The target is a DNA alkylation repair protein from Lactobacillaceae.

Target sequence: MPDLFLPVQPANQAAMVAYMRHQFKFLGVRAGERRQLTQPYLKTSQTLTSTELQDWLVFYYGQPFREYHYVAIDLALANVRRLTPSQYEWCRQQVTHNAWWDSVDSWRKLLATYIEQQQHCQNWGQHIYKHQIFGFGGLALSYSWAAGK

Starting nanobody, numbered sequentially along the chain: QVQLVESGGGLVQAGGSLTLSCVASGRTSSISKMGWFRQAPGKEREFVAAILLRRGVTNYADSVKGRFTISRDDAKNTVYLQMNSLKPEETAVYYCAAESSREYDMDEDDVEYWGQGTQVTVSS

The predicted pose of the binder on its target:
Amino acid sequence: MPDLFLPVQPANQAAMVAYMRHQFKFLGVRAGERRQLTQPYLKTSQTLTSTELQDWLVFYYGQPFREYHYVAIDLALANVRRLTPSQYEWCRQQVTHNAWWDSVDSWRKLLATYIEQQQHCQNWGQHIYKHQIFGFGGLALSYSWAAGK
Amino acid sequence: QVQLVESGGGLVQAGGSLTLSCVASGRTSSISKMGWFRQAPGKEREFVAAILLRRGVTNYADSVKGRFTISRDDAKNTVYLQMNSLKPEETAVYYCAAESSREYDMDEDDVEYWGQGTQVTVSS
């Protein structure tokens, strides 16, 4: 595992928790600081084996603080061109885990990006993936606009 | 593929009020958050306010809390910024912004679509 540890920023925690209607714990790290701290790790992740990348994805998406969930999704997106089919399936399954409007939006972007690249490579295989993505896309559209249980 | 058009800027006396509007057109189903930034002469562009479309959750810069109100009309794809008790230091070009992310922050670097800007001038 990398030595990426996001700081605690107490001044921001309450506002960020309230914004997400108290669904998640936050460290308080704003998006700008998070990106600055994580950018080198996103770059390094592109040289990982698929197994090592998967270990990072599972580790960060399993953390108790929401900012690490964003890190996991960012790691997957940074490697979207090389995700294996099983890694894509794992990502698709995470849409319902730790689910709220912010993560569903980010997972939708990743899944759509993956499918677009597949359309350049295999035409007849597209109908299988399109069937899966169309079903997910319908769920994501409904969830994206109506999210906020 | 999304266009943002601001209106409502102008000249107002200190302590006065002004309402800005931003109309989104094109593929508006791809955006989830709209907001306002402003840029005063010689300064960097700064966040003012944001609203999640449909859910109505809002976020404000500390400097405008209690004086500015952001609202939306989802049927018209329009977002409003009601600015009350305006101060001369709030003279700036105000920009409408839109993005697909619904994270807490509306960070300038994540903005996917910008309006052209509308000038607000607050005279003393």

All structures and outcomes here are computed predictions about the binding interface, not measurements.

E103K on the binder: predicted binding is sharply up against the starting design. In CDR3, Glu103 forms a salt bridge with target Arg34. Lysine puts a like charge there instead, while keeping the contact with target Tyr70 and the backbone hydrogen bond to target Tyr19. That hardly explains a gain, but the pose also shifts. Binder Asp107 now reaches target Ala31 and Arg34, and binder Tyr60 makes a backbone hydrogen bond to target Arg30. The benefit may come from this rearrangement. E103K becomes the current lead.

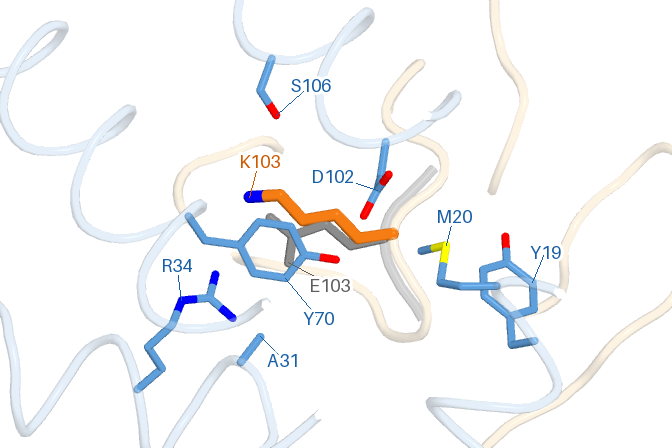
E103K near target Tyr19, Arg34 and Tyr70, with the old side chain gray, the new one orange and target residues blue. In every panel, a dashed line is a polar contact in that particular model; a bond that most other predictions lack is treated as absent in the text.

E112S is expected to weaken the complex. Neither glutamate nor serine holds a steady target contact at this CDR3 position. Elsewhere, binder Glu108 loses its salt bridge to target Arg35, and binder Asp107 leaves target Ala31, so the effect is probably indirect.

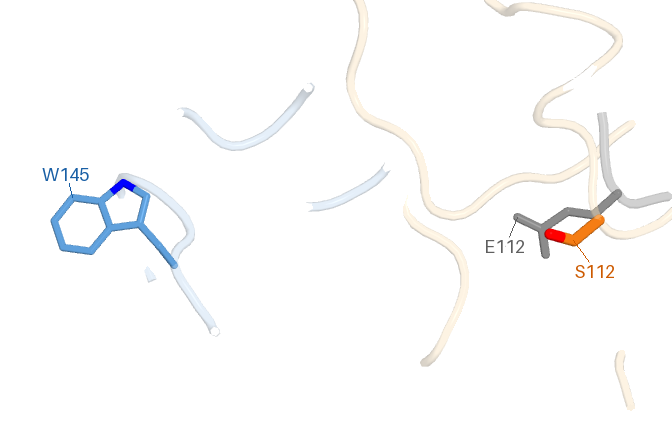
E112S, shown with target Trp145.

Y104D+D110N is probably far looser than the current lead. Binder Tyr104 lies against target Ala15, Met16, Tyr19 and Arg30, a largely nonpolar patch ill suited to a small, charged aspartate. Asparagine also removes the charge that pairs binder Asp110 with target Lys109. The variant cannot be placed reliably, and either swap could be responsible.

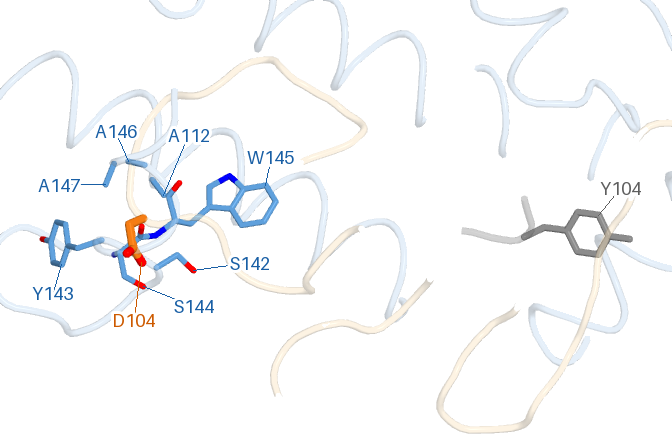
Y104D, laid onto the earlier design's pose, with target Tyr143, Ser144 and Trp145.

Y104S is predicted to lower affinity greatly. Here position 104 changes alone, and again no dependable binding arrangement emerges. Serine keeps a hydroxyl but cannot span the surface from target Ala15 to Arg30, which suggests that the binder relies on the tyrosine ring as an anchor.

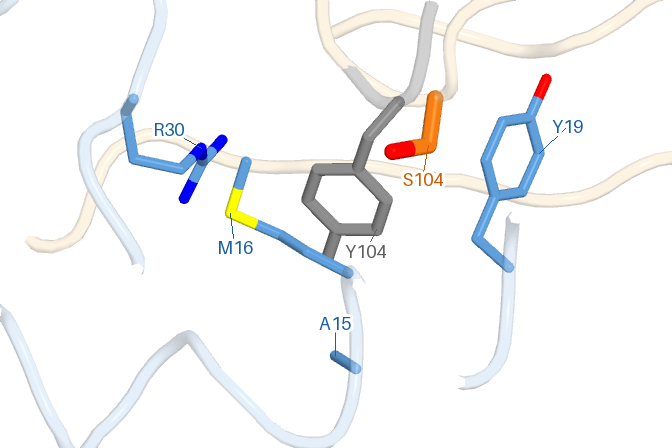
Y104S, laid onto the earlier design's pose, with target Ala15, Met16, Tyr19 and Arg30.

The S100H+R102P variant is modelled to bind much less tightly than the current lead. Binder Ser100 only grazes target Asp105. Binder Arg102, however, forms a salt bridge with that aspartate, rests against target Trp101, and hydrogen-bonds through its backbone to both and to target Tyr19. Proline lacks a backbone NH and could disrupt this network, though the bulkier histidine may contribute. The variant's position on the target is uncertain.

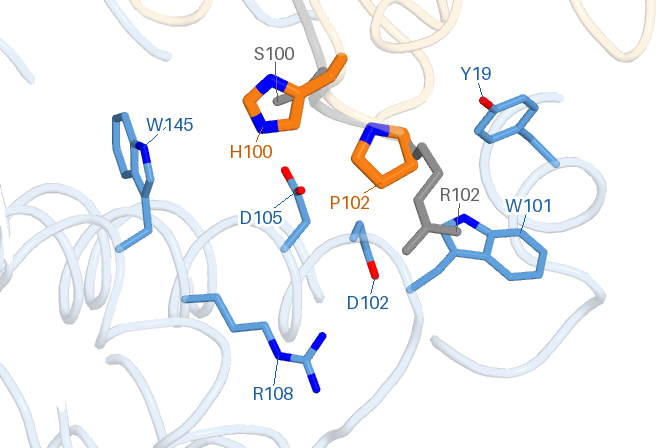
S100H+R102P near target Tyr19, Trp101 and Asp105.

Y104L+D109R greatly reduces predicted affinity. Leucine is nonpolar but lacks the flat face of binder Tyr104. Binder Asp109 pairs with target Arg35, so arginine there would replace attraction with repulsion. Both are plausible costs, but the model finds no trustworthy pose and the two cannot be separated.

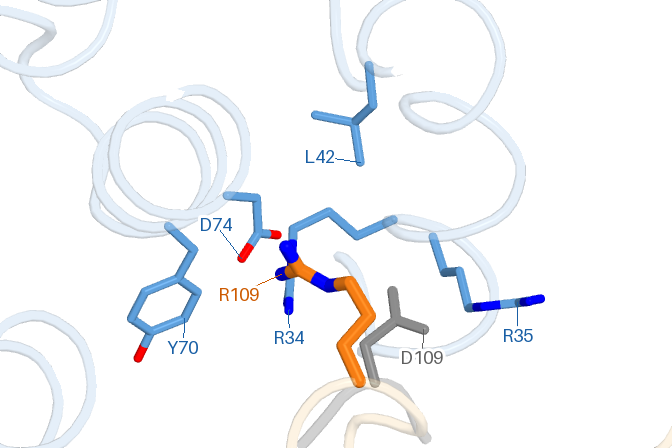
D109R, laid onto the earlier design's pose, near target Arg34, Arg35 and Asp74.

R102V+E108Y on the binder: computed binding is far down against the current lead. Valine offers no polar group to target Asp105, and its branch crowds a backbone that hydrogen-bonds to the target. Tyrosine cannot replace the salt bridge from binder Glu108 to target Arg35. With no settled placement, these explanations remain inferences.

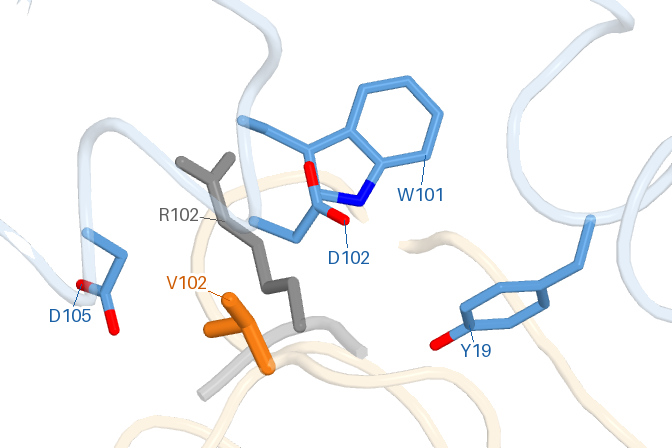
R102V near target Tyr19, Trp101 and Asp105.

S100P is expected to leave the strength of the complex about the same. Serine and proline both just brush target Asp105, so there is little to lose in this pose. The tolerance makes R102P the likelier culprit in S100H+R102P, although histidine is not tested alone. The current lead stays E103K.

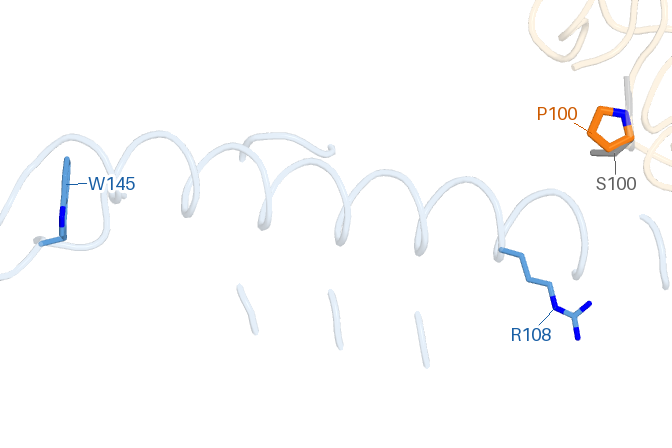
S100P, shown with target Arg108 and Trp145.

D110G is probably looser than the current lead. Glycine gives up the salt bridge to target Lys109 and makes no lasting contact of its own. Binder Lys103 also loses its backbone hydrogen bond to target Tyr19, and binder Asp107 its pairing with target Arg34. Added flexibility may be unsettling the rest of CDR3.

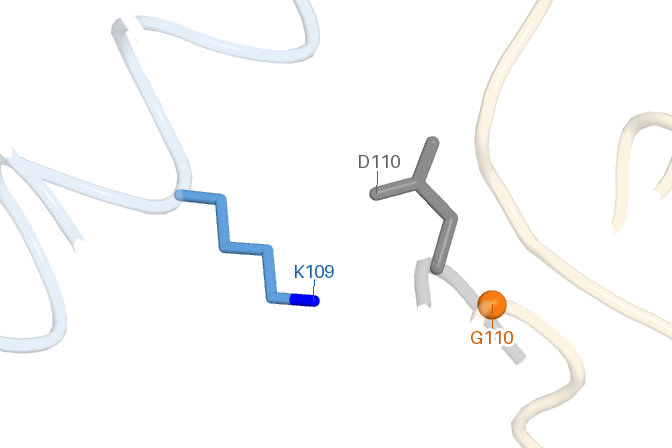
D110G, shown with target Lys109.

K103Y+Y104Q is predicted to be strongly affinity-lowering. The pair moves the aromatic ring back by one residue, to the position facing target Arg34 and Tyr70, and leaves polar glutamine to cover the patch around target Met16 and Tyr19. No convincing complex results. A neighbouring ring apparently cannot stand in for binder Tyr104, though K103Y may carry its own cost.

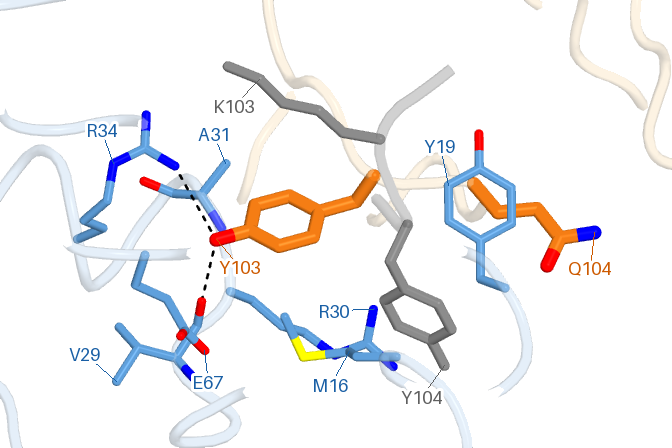
K103Y+Y104Q near target Met16, Tyr19, Arg30 and Arg34.

The R102S+K103E variant is modelled to bind more tightly than the current lead. Serine gives up arginine's salt bridge but hydrogen-bonds to target Asp105 and the backbone of target Trp101. The restored Glu103 pairs with target Arg34 again. The pose shifts, bringing binder Ser32 to target Asp105 and binder Leu52 against target Trp101, while CDR2 loses hydrogen bonds to target Arg30.

Lysine ranks above glutamate when binder residue 102 is arginine, so the best choice at 103 may depend on its neighbour and the pose. This design, which differs from the start only by R102S, becomes the current lead.

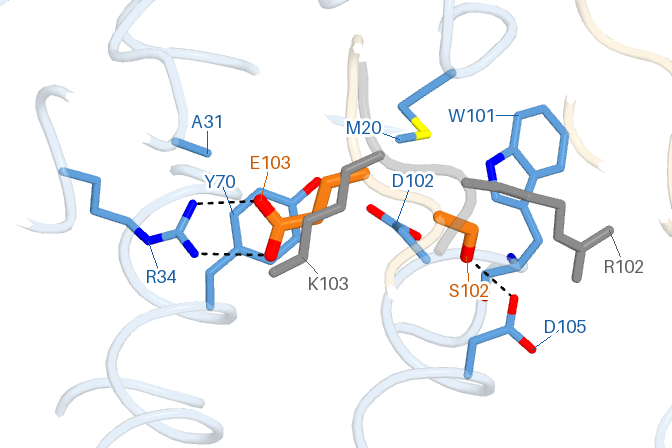
R102S+K103E near target Arg34, Tyr70, Trp101 and Asp105.

S100G reduces predicted affinity. In the shifted pose, binder Ser100 hydrogen-bonds to target Lys109. Glycine loses that bond, and binder Asp107 also loses its salt bridge to target Arg35. The earlier tolerance of proline fits, since serine then had no such bond to give up.

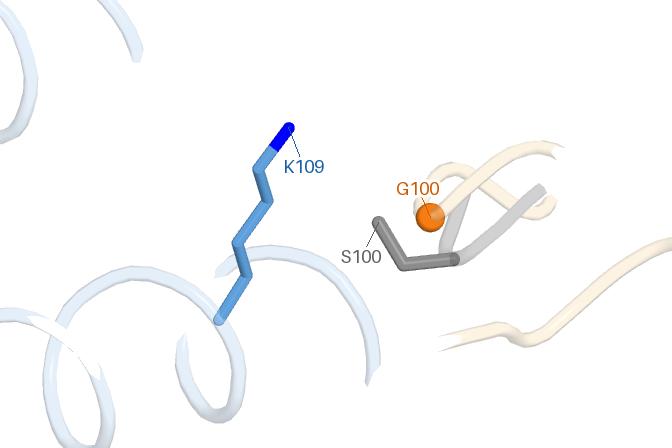
S100G, shown with target Lys109.

S32H+D110R on the binder: predicted binding is up against the current lead. In CDR1, histidine rests against target Asp105 in place of serine's hydrogen bond. Arg110 loses aspartate's salt bridge to target Arg35 and sits near target Arg34, which looks unfavorable. Elsewhere, though, binder Arg55 gains a salt bridge to target Asp105, while the binder's own Asp105 settles against target Arg30 and hydrogen-bonds to the backbone of target Ala31. These gains may outweigh the repulsion, but neither swap can be credited alone. Both enter the current lead.

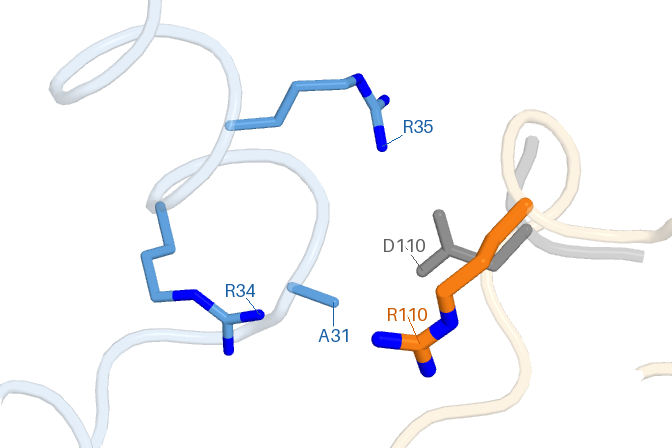
D110R near target Ala31, Arg34 and Arg35.

N59W+Y104F is expected to weaken the complex greatly. In CDR2, tryptophan turns a glancing contact with target Tyr19 into a fuller one. Phe104 keeps target Ala15, Met16 and Tyr19 but loses Arg30. Despite new backbone hydrogen bonds to the target, binder Arg55 loses its salt bridge, binder Val57 leaves target Trp101, and binder Asp105 loses its bond to target Ala31. Either the added bulk or the missing hydroxyl could be disturbing the fit.

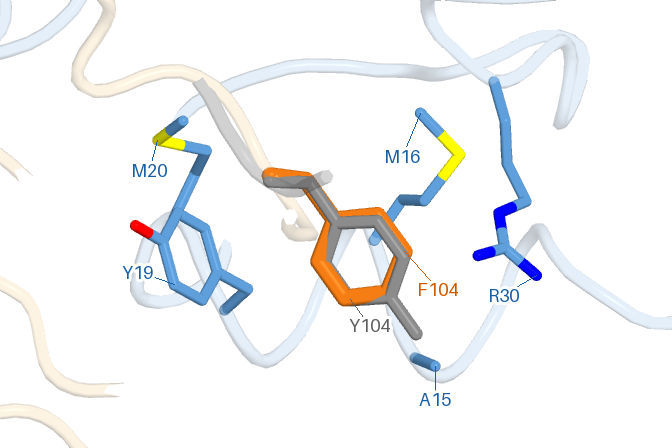
Y104F near target Ala15, Met16, Tyr19 and Arg30.

E103V+Y104F is probably much looser than the current lead. Valine still touches target Tyr70 but cannot pair with target Arg34. Phenylalanine retains all of tyrosine's neighbours this time, yet the Arg55 salt bridge and the bond to target Ala31 disappear again, as does binder Ser102's backbone bond to target Trp101. Both designs containing Y104F fare badly, hinting that the hydroxyl matters, but neither isolates it.

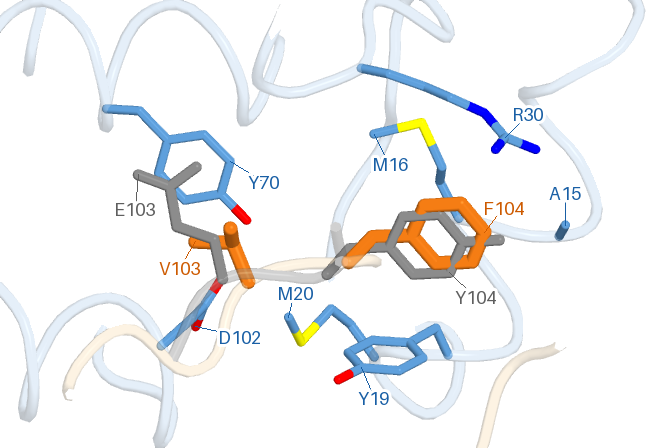
E103V+Y104F near target Met16, Tyr19, Arg30 and Tyr70.

S102T is predicted to cause a large loss of affinity. Threonine keeps serine's hydrogen bonds to target Trp101 and Asp105, so the local contacts do not explain the drop. Further away, binder His32 and Arg55 both leave target Asp105, Arg55 ends up near the like-charged target Arg21, and the bond to target Ala31 is lost. The extra methyl may nudge the loops out of place. Since the longer arginine can occupy this position, branching near the backbone is a likelier problem than size.

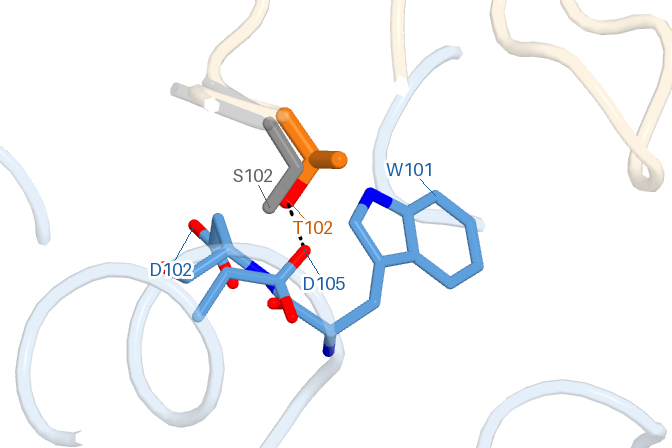
S102T near target Trp101, Asp102 and Asp105.

The best design overall carries S32H+R102S+D110R, with position 103 back at glutamate. It has a confidently modelled interface and is predicted to bind far better than the starting nanobody.

Final sequence: QVQLVESGGGLVQAGGSLTLSCVASGRTSSIHKMGWFRQAPGKEREFVAAILLRRGVTNYADSVKGRFTISRDDAKNTVYLQMNSLKPEETAVYYCAAESSSEYDMDEDRVEYWGQGTQVTVSS

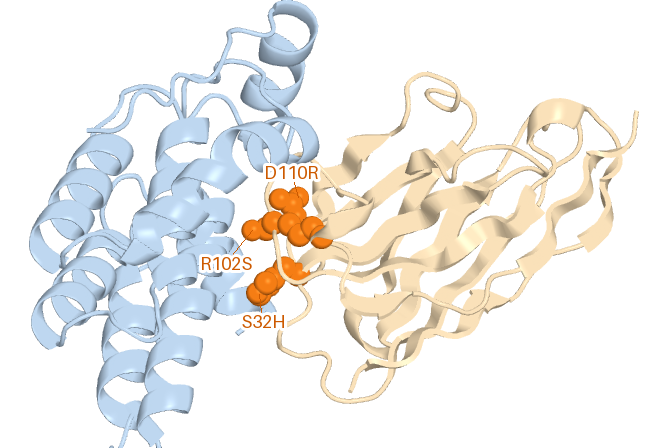
The final complex, with the target pale blue, the binder pale orange and side chains that differ from the start as orange spheres.

The predictions favor a binder anchored by Tyr104 on target Ala15, Met16, Tyr19 and Arg30, with nonpolar Leu52 and Val57 covering target Tyr19 and Trp101. They favor serine at binder position 102 for hydrogen bonding to target Trp101 and Asp105, with binder His32 and Arg55 alongside that aspartate. In the final pose, binder Ser100 and Glu112 engage target Lys109.

The target's arginines are met mainly by acidic binder residues: Glu103 at Arg34, Asp105 at Arg30, and Asp107 and Asp109 at Arg35. Charge matching is only a guide, however, since designs bringing Lys103 or Arg110 near target Arg34 also improve in the predictions.

The modelled results argue against replacing binder Tyr104, placing proline or a β-branched residue at 102, introducing glycine at 100 or 110, and trading Glu112 for serine. They favor swaps that preserve the surrounding loop contacts as well as their own.